The target was a CubicO group peptidase (beta-lactamase class C family) from Micromonosporaceae.

Target sequence: MSEDIRRAEYLVEAARRRFVQAGLPPAETALDPYAHGCMVHLDFAGDAEAGLTFTVTHRSDRIEVLDGADYSMSESELLEYLVMRARGTPPDQAFTARLLRA

Starting nanobody, numbered sequentially rather than by an antibody scheme: QVQLVETGGGLVQAGGSLRLSCATSGFTFDPKYMGWYRQAPGKERELVASIIQNGRIMYADSVKGRFTISRDNAKNTISLEMNSLKPDDTAVYYCNIGKGLHSKGRNWGQGTQVTVSS

In silico complex, binder last:
């Protein structure tokens, strides 16, 4: 519970730093803790309808991402994905194919 | 552009049940995230239950096993069935729908009051 919140806060900060490094405007985020995890709602700047949700738990290093499809990502894959989405760049098909949940 | 109206609150004795509904009036009812939140006096708004696009449902620890969230796409509604209500469930209940957005500046409706007496 508090570990899940801390991990969610860590990922939000990592995303913020990555956006700064990429010259991107900051995303807005909100955290919703629930039983056995924490949801992060992330909205990209400049488009009130553009956003995604990801969930984390302290018991796994996989991050479940809902963005049209249901993905499972590592931290580094999530950060790369968020930057691609923020730029409006279509994700590489090989990259996204590896992320689809089985 | 989506407008949300919460209904179904009221006064109920502990152990009782209520069913909340959230009606949408926007053109697009294809949300990626649907959730119920509550806010008791002097407390921060907290997640109660959510459904995400793939059908996955999540509940706050405090309501798991007692509350059920559901969606009716034909009626453009989401509902929260609340059973075994406790005085601690007393709060204003809000729905929220979108692509995961509920950060600063997001519009919240007026909510529906649920009061559980002992």
């Amino acid at each position: 519970m508090s570990e899940d919140i801390r991990r969610a806060e860590y990922l939000v900060e990592a995303a913020r730093r990555r956006f700064v490094q990429a010259g991107l405007p900051p995303a807005e985020t909100a955290l919703d803790p629930y039983a056995h995890g924490c949801m992060v709602h992330l909205d990209f700047a400049g488009d009130a309808e553009a956003g995604l949700t990801f969930t984390v738990t302290h018991r796994s290093d996989r991050i479940e991402v809902l963005d049209g499809a249901d993905y499972s990502m590592s931290e580094s894959e999530l950060l790369e994905y968020l930057v691609m989405r923020a730029r409006g760049t279509p994700p590489d098909q090989a990259f996204t194919a590896r992320l689809l949940r089985a | 552009q989506v407008q949300l109206v919460e209904t179904g609150g009221g006064l109920v004795q502990a152990g009782g049940s209520l069913r909340l509904s959230c009606a949408t009036s926007g053109f697009t009812f294809d949300p990626k995230y649907m959730g119920w939140y509550r806010q008791a006096p002097g407390k921060e708004r907290e997640l109660v239950a959510s459904i995400i696009q793939n059908g996955r449902i999540m509940y706050a620890d405090s309501v798991k096993g007692r509350f059920t969230i559901s969606r009716d796409n034909a009626k453009n509604t989401i509902s929260l069935e609340m059973n075994s209500l406790k005085p601690d469930d007393t709060a204003v209940y809000y729905c929220n729908i979108g692509k995961g957005l509920h950060s600063k500046g997001r519009n919240w409706g007026q909510g529906t009051q649920v009061t559980v007496s002992s």

All structures and effects on binding described here came from computation, not from experiment.

The first round made the replacement I52L in the binder's CDR2, where isoleucine rested against target L66. This gave a predicted gain and became the working design. Leucine kept the contact, and binder N54 now also reached L66, so the different branching may have helped the loop settle.

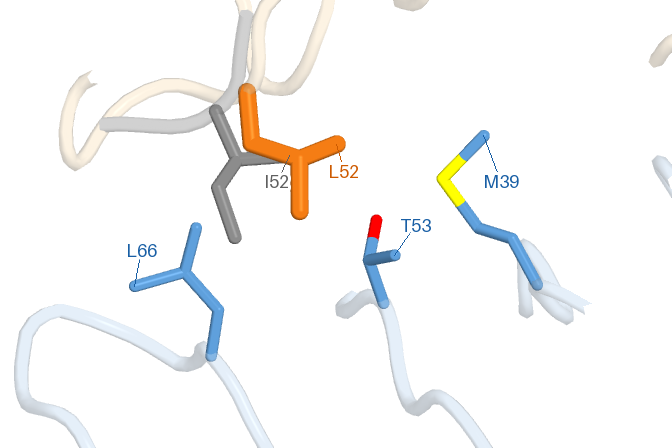
I52L, with the old side chain gray, the new one orange, and target M39, T53 and L66 blue. Dashes in these pictures mark polar contacts in a single prediction; only those that persist from model to model count as bonds in the text.

Round two tried Y33F/N54R. In CDR1, Y33 lay against target H41, while N54 in CDR2 touched target L66 and hydrogen-bonded to D70. The pair was predicted to bind far worse. The complex could not be modelled reliably, leaving no contacts to explain why.

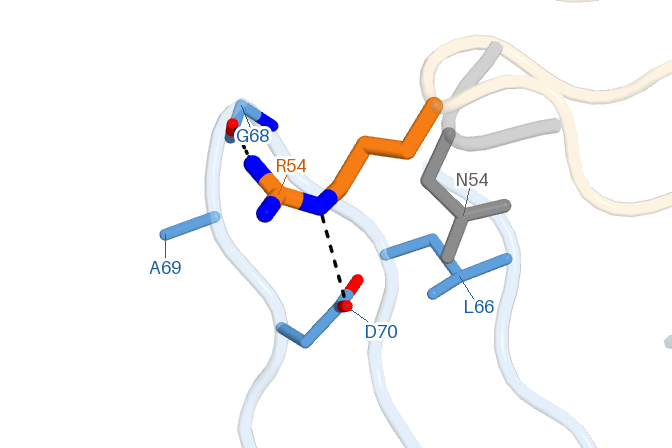
N54R near target L66, G68, A69 and D70.

Round three changed the same asparagine alone, as N54H, and the predicted loss was large. Histidine found no stable partner, and binder R56 and K104 lost polar links to the target. The asparagine's hydrogen bond had probably provided an anchor that histidine could not reproduce.

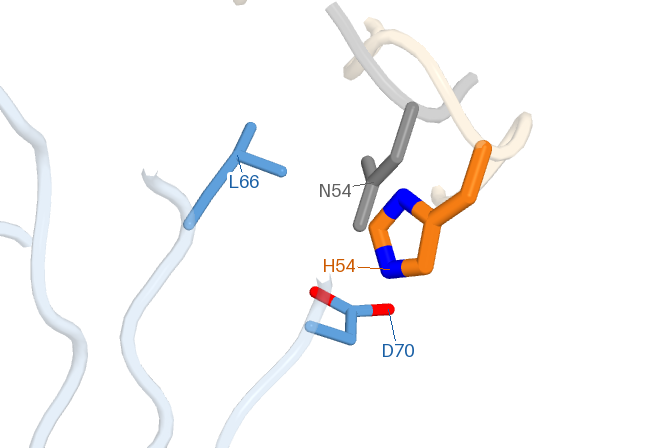
N54H beside target L66 and D70.

Next came S50K/S103D. S50 in CDR2 had only grazed target M39, and S103 in CDR3 target E28 and T29. The combination was predicted to impair binding. K50 did form a salt bridge with target D32 and a hydrogen bond with H41, but binder D103 made no lasting contact and R56 lost its bond to target T55. The new polar contacts apparently did not cover the costs.

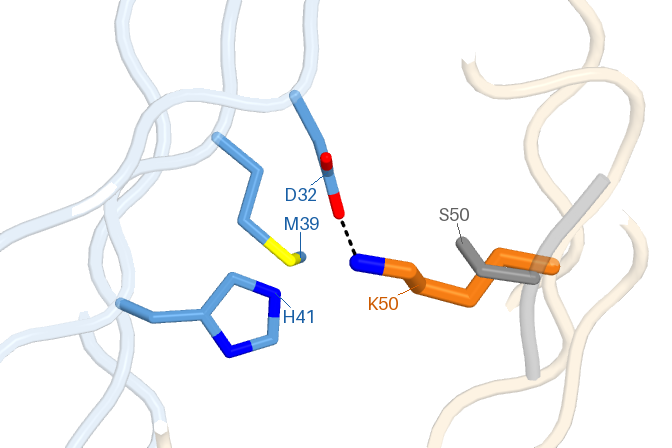
S50K with target D32, M39 and H41.

Round five introduced K32F/L101V. K32 in CDR1 had skimmed target E49, G51 and L66, and L101 in CDR3 leaned on target D43. This design was predicted to bind more tightly and was carried forward. F32 lay across target L52 and L66 through G68, while V101 nestled against target E28 through A30 and H41 through D43, adding a backbone hydrogen bond to D43. Better packing at either site could have been responsible.

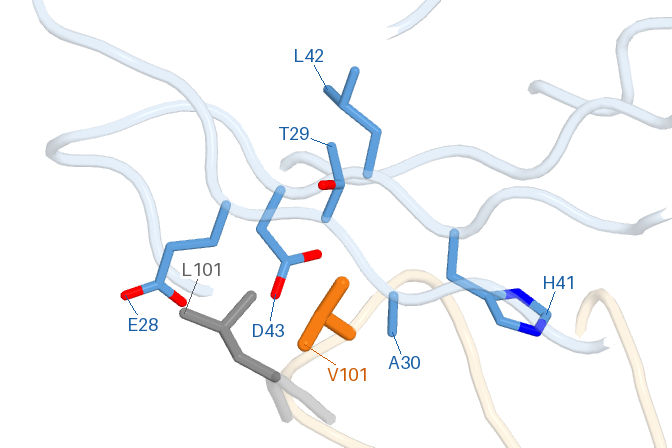
L101V among target E28, T29, A30, H41, L42 and D43.

In round six, V101R replaced that valine on the target's strands. It was predicted to be damaging. Arginine gave up the packing and the backbone bond, merely brushing target G51. Despite the acidic residues nearby, it was probably too long for the valine's niche.

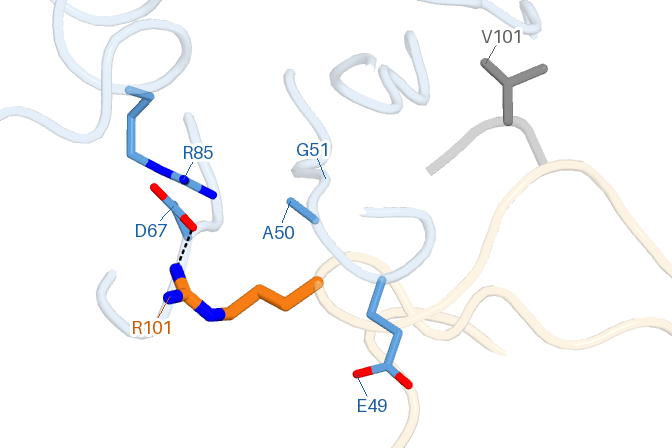
V101R, with the old binder superposed on the new pose, near target E49, G51, D67 and R85.

Round seven, Y33A, removed the ring lying on target H41. The nanobody was predicted to bind much more weakly. Alanine had no persistent contact, and binder F32 lost target L52, suggesting that tyrosine both packed directly and helped position CDR1.

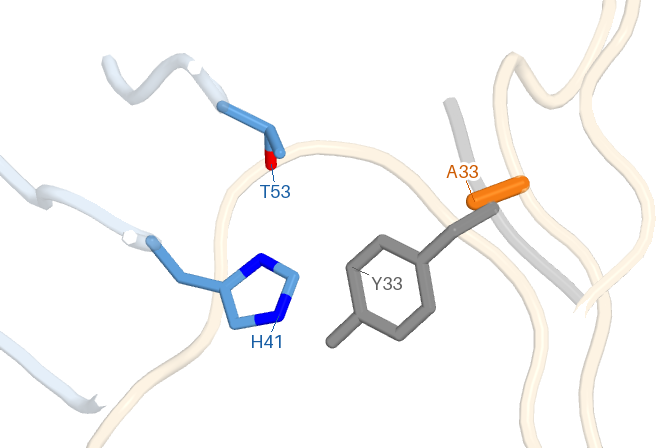
Y33A opposite target H41 and T53.

Round eight made M58L in CDR2, where methionine contacted target Y34 and M39. The replacement was predicted to be advantageous and joined the working design. Leucine kept both partners; elsewhere, binder F32 gained target T53 and framework L47 lost target M39. A less flexible side chain may have suited this hydrophobic patch, though the contacts gave no clear explanation.

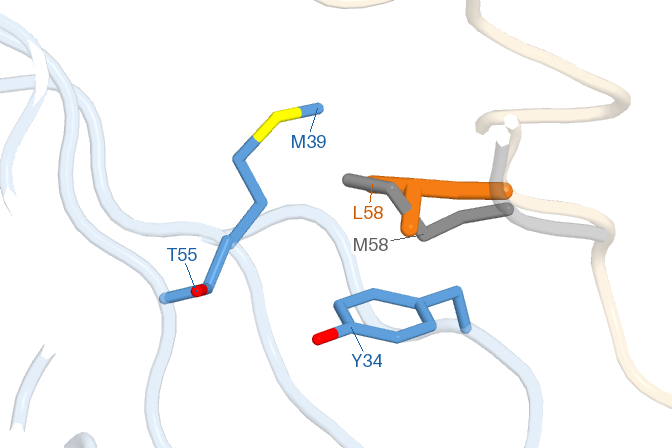
M58L with target Y34, M39 and T55.

L52R/G100Q followed in round nine. Binder L52 sat on target L66, and G100 in CDR3 lightly touched target H41 through D43, L52 and T53. A large predicted loss resulted. No dependable binding geometry emerged, so a charge on a hydrophobic patch and crowding at the glycine were only possible causes.

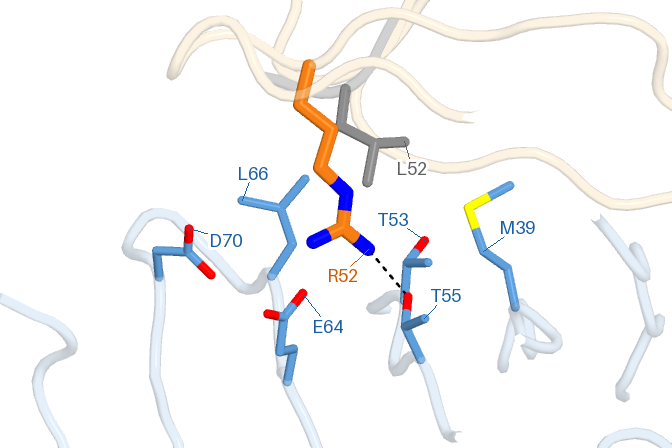
L52R near target M39, T53, E64 and L66.

Round ten, F32Y, added a hydroxyl to the ring covering target L52, T53, L66 and D67. It was predicted to be tolerated, with essentially no change, and phenylalanine stayed. Tyrosine preserved the packing and hydrogen-bonded to the backbone of target G68, perhaps only repaying the cost of taking the hydroxyl out of water.

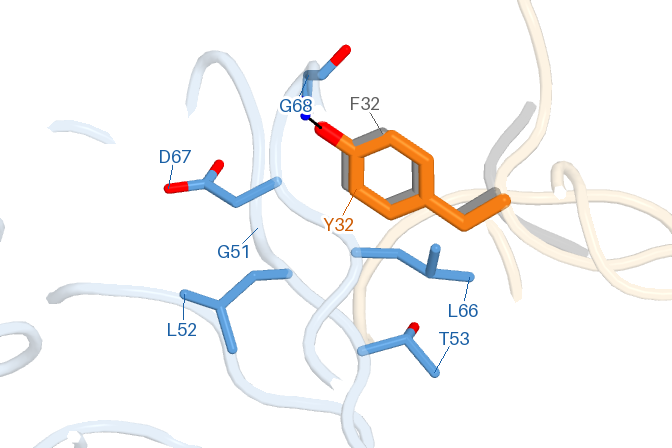
F32Y against target L52, T53, L66, D67 and G68.

Round eleven tested R56Y/Y59T in CDR2. R56 hydrogen-bonded to target Y34 and T55 and formed a salt bridge with E64, while Y59 paired backbone to backbone with target A35. The variant was predicted to bind worse. T59 retained the backbone bond, but Y56 exchanged the arginine's network for a hydrogen bond to target R101, the likelier source of the loss.

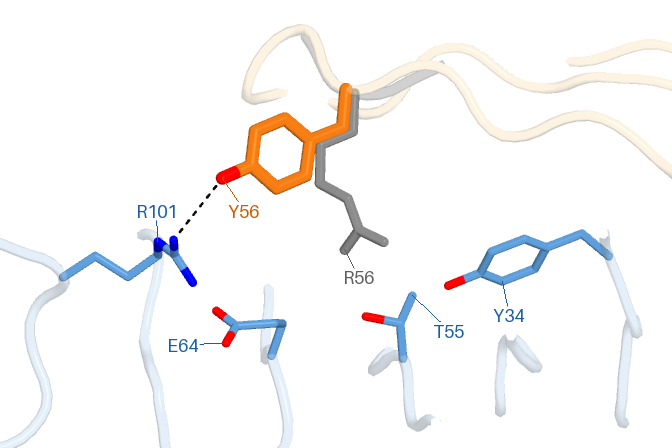
R56Y amid target Y34, T55, E64 and R101.

Round twelve combined F32K/N54Y, replacing the ring on target L52, T53, L66 and D67 and the asparagine bonded to target D70. The outcome was a predicted loss. Lysine held no contact, tyrosine touched D70 without a hydrogen bond, and binder V101 slipped from target E28 through A30. The disturbance seemed to have spread to CDR3.

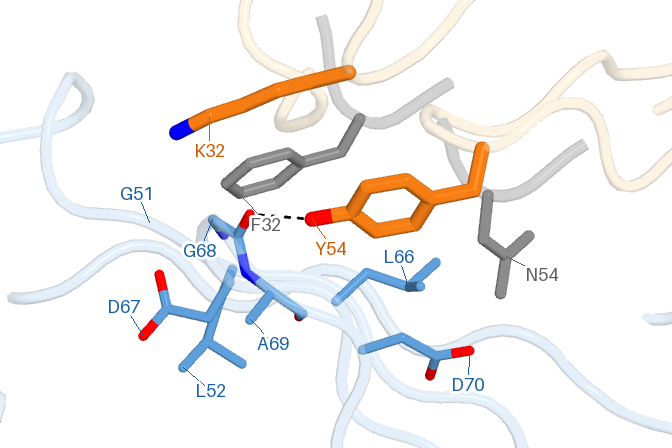
F32K/N54Y with target L52 and L66 through D70.

In round thirteen, G100K/K104S altered CDR3. The glycine lay close to the target's strands, and K104 then paired with target D32 and touched H41. Together the replacements were predicted to be damaging. Both new residues made only glancing contacts, and binder F32 and V101 lost some packing. Either the missing salt bridge or added bulk at position 100 could have accounted for this.

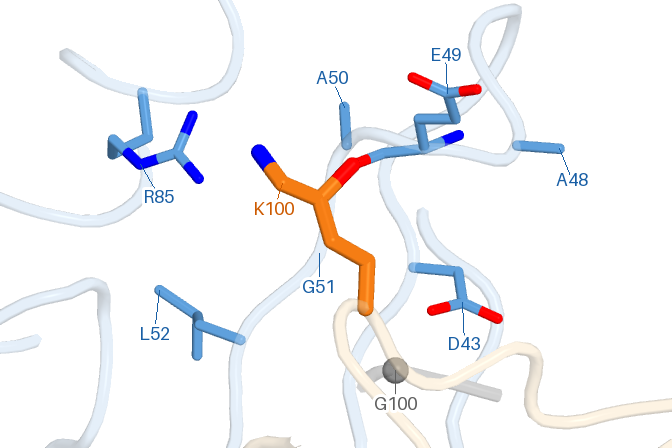
G100K near target D43, A48 and E49.

Round fourteen made L52I/R56D, at the leucine on target L66 and the arginine linked to target Y34, T55 and E64. This version was predicted to bind more weakly. Isoleucine still met L66, but aspartate lost the network and CDR3 shed contacts. An acid near E64 was probably unfavorable, and reversing the first round may have contributed.

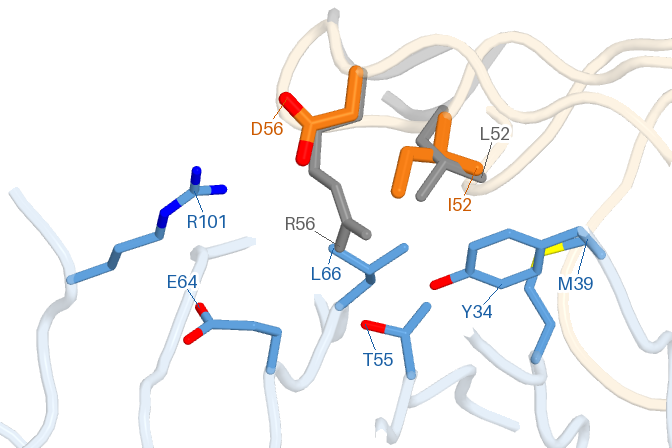
L52I/R56D with target Y34, T55, E64, L66 and R101.

Round fifteen, Y33K/N54D, placed charges where tyrosine met target H41 and asparagine met target L66 and D70. It was predicted to impair binding severely. No trustworthy model of the complex resulted, although loss of the ring and repulsion from D70 were both plausible causes.

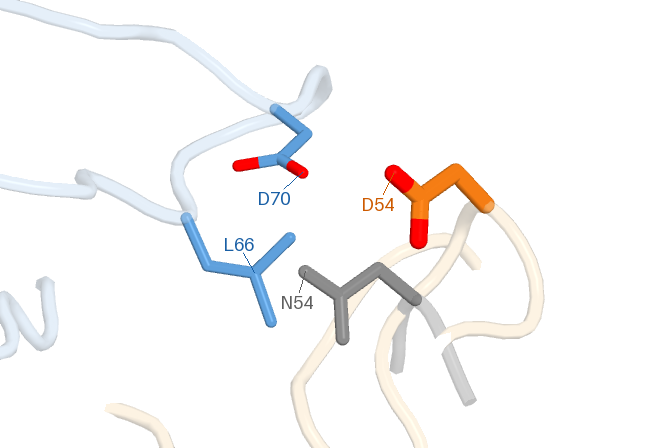
N54D beside target L66 and D70.

Round sixteen tried H102Y in CDR3, where histidine contacted target D43 and made a backbone hydrogen bond to it. Predicted binding was about unchanged, and the working design kept histidine. Tyrosine had no consistent partner, suggesting that this residue's contacts were dispensable.

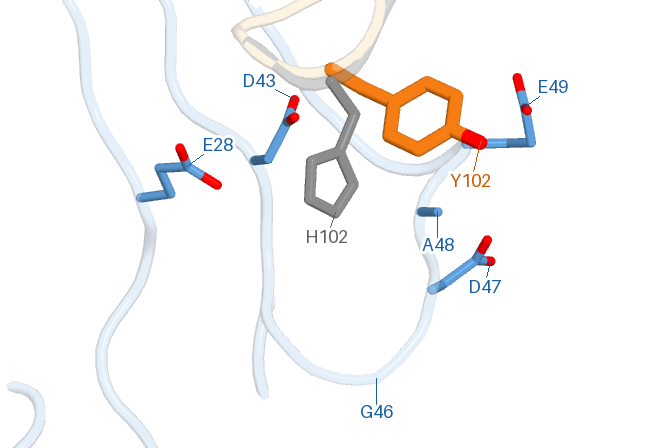
H102Y near target E28, D43 and A48.

Round seventeen paired F32S/N54Y, again changing the ring spread over target L52, T53, L66 and D67 and the asparagine on target L66 and D70. The pair was predicted to improve binding and was kept. S32 touched L66, while Y54 lay against target L66, A69 and D70 and hydrogen-bonded to the backbones of G68 and A69. Binder H102 shifted from target D43 to D32 and H41. Only serine versus lysine at position 32 separated this design from round twelve's, so the smaller residue may have let tyrosine settle into a new anchoring role.

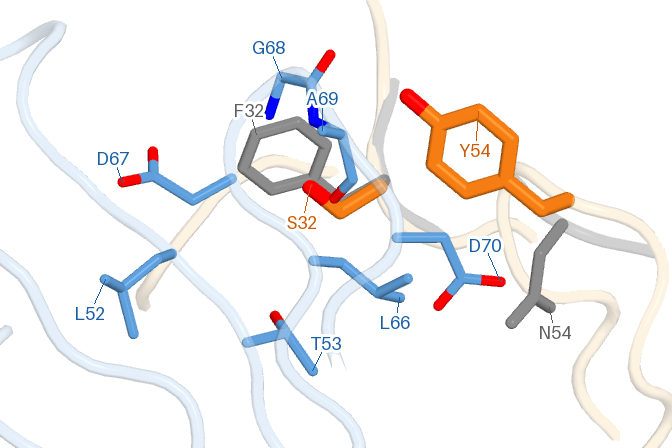
F32S/N54Y with target L52, T53 and L66 through D70.

Round eighteen made L58A/R106I. L58 rested on target Y34 and M39, whereas R106 in CDR3 scarcely reached target D43 and A48. The design was predicted to bind worse. Alanine kept Y34 but lost M39, and isoleucine made no sustained contact. Thinner packing was a likely cause, though removing a positive charge near D43 could also have mattered.

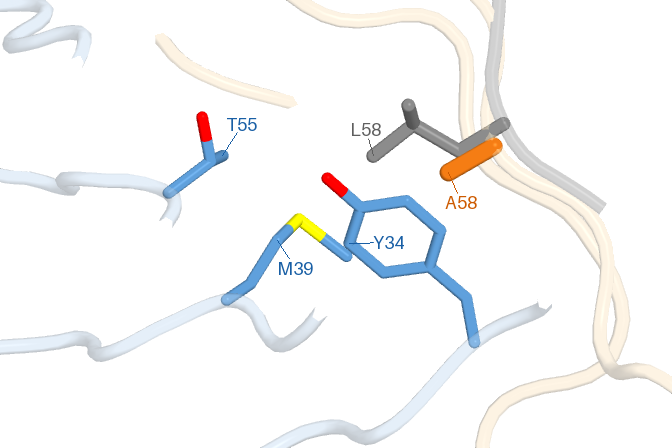
L58A with target Y34, M39 and T55.

The best design was therefore that of round seventeen, carrying K32S/I52L/N54Y/M58L/L101V relative to the start. It was predicted to bind far better than the starting nanobody, and its interface was modelled with confidence.

Final sequence: QVQLVETGGGLVQAGGSLRLSCATSGFTFDPSYMGWYRQAPGKERELVASILQYGRILYADSVKGRFTISRDNAKNTISLEMNSLKPDDTAVYYCNIGKGVHSKGRNWGQGTQVTVSS

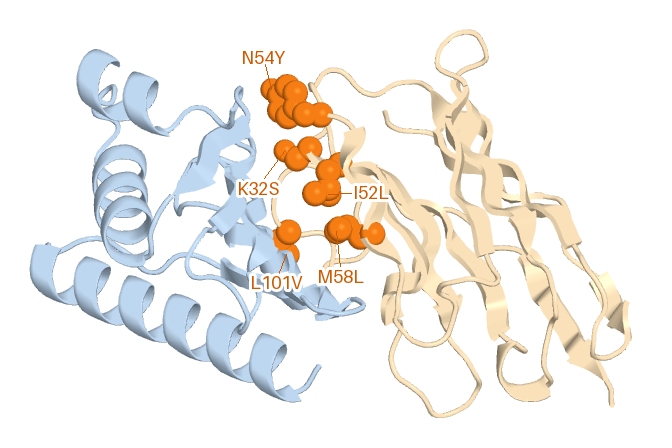
The whole final complex, with the target pale blue, the binder pale orange and the side chains that differ from the start as orange spheres.

Overall, the predictions favored compact hydrophobic side chains on the target's strands: leucine at binder position 52 against target L66, leucine at 58 against target Y34 and M39, and valine at 101 against target E28, T29 and H41 through D43. They also favored keeping binder Y33 on target H41 and R56 in its network with target Y34, T55 and E64. Binder position 54 did best when hydrogen-bonded to the target's G68 to D70 segment, through asparagine or through tyrosine accompanied by serine at 32. Framework Y37 and L47 on target D32, and the backbone of binder residue 59 on target A35, were present at both start and finish, though their contributions were never isolated.

The clearest things to avoid, each a predicted loss on its own, were alanine at binder position 33, histidine at 54 and arginine at 101, along with lysine in place of serine at 32 when paired with Y54. Charges at 33, 52 or 54, long side chains at 100 and alanine at 58 were disfavored too, but were tested only in combinations. Extra hydrogen bonds or salt bridges did not by themselves ensure a predicted gain.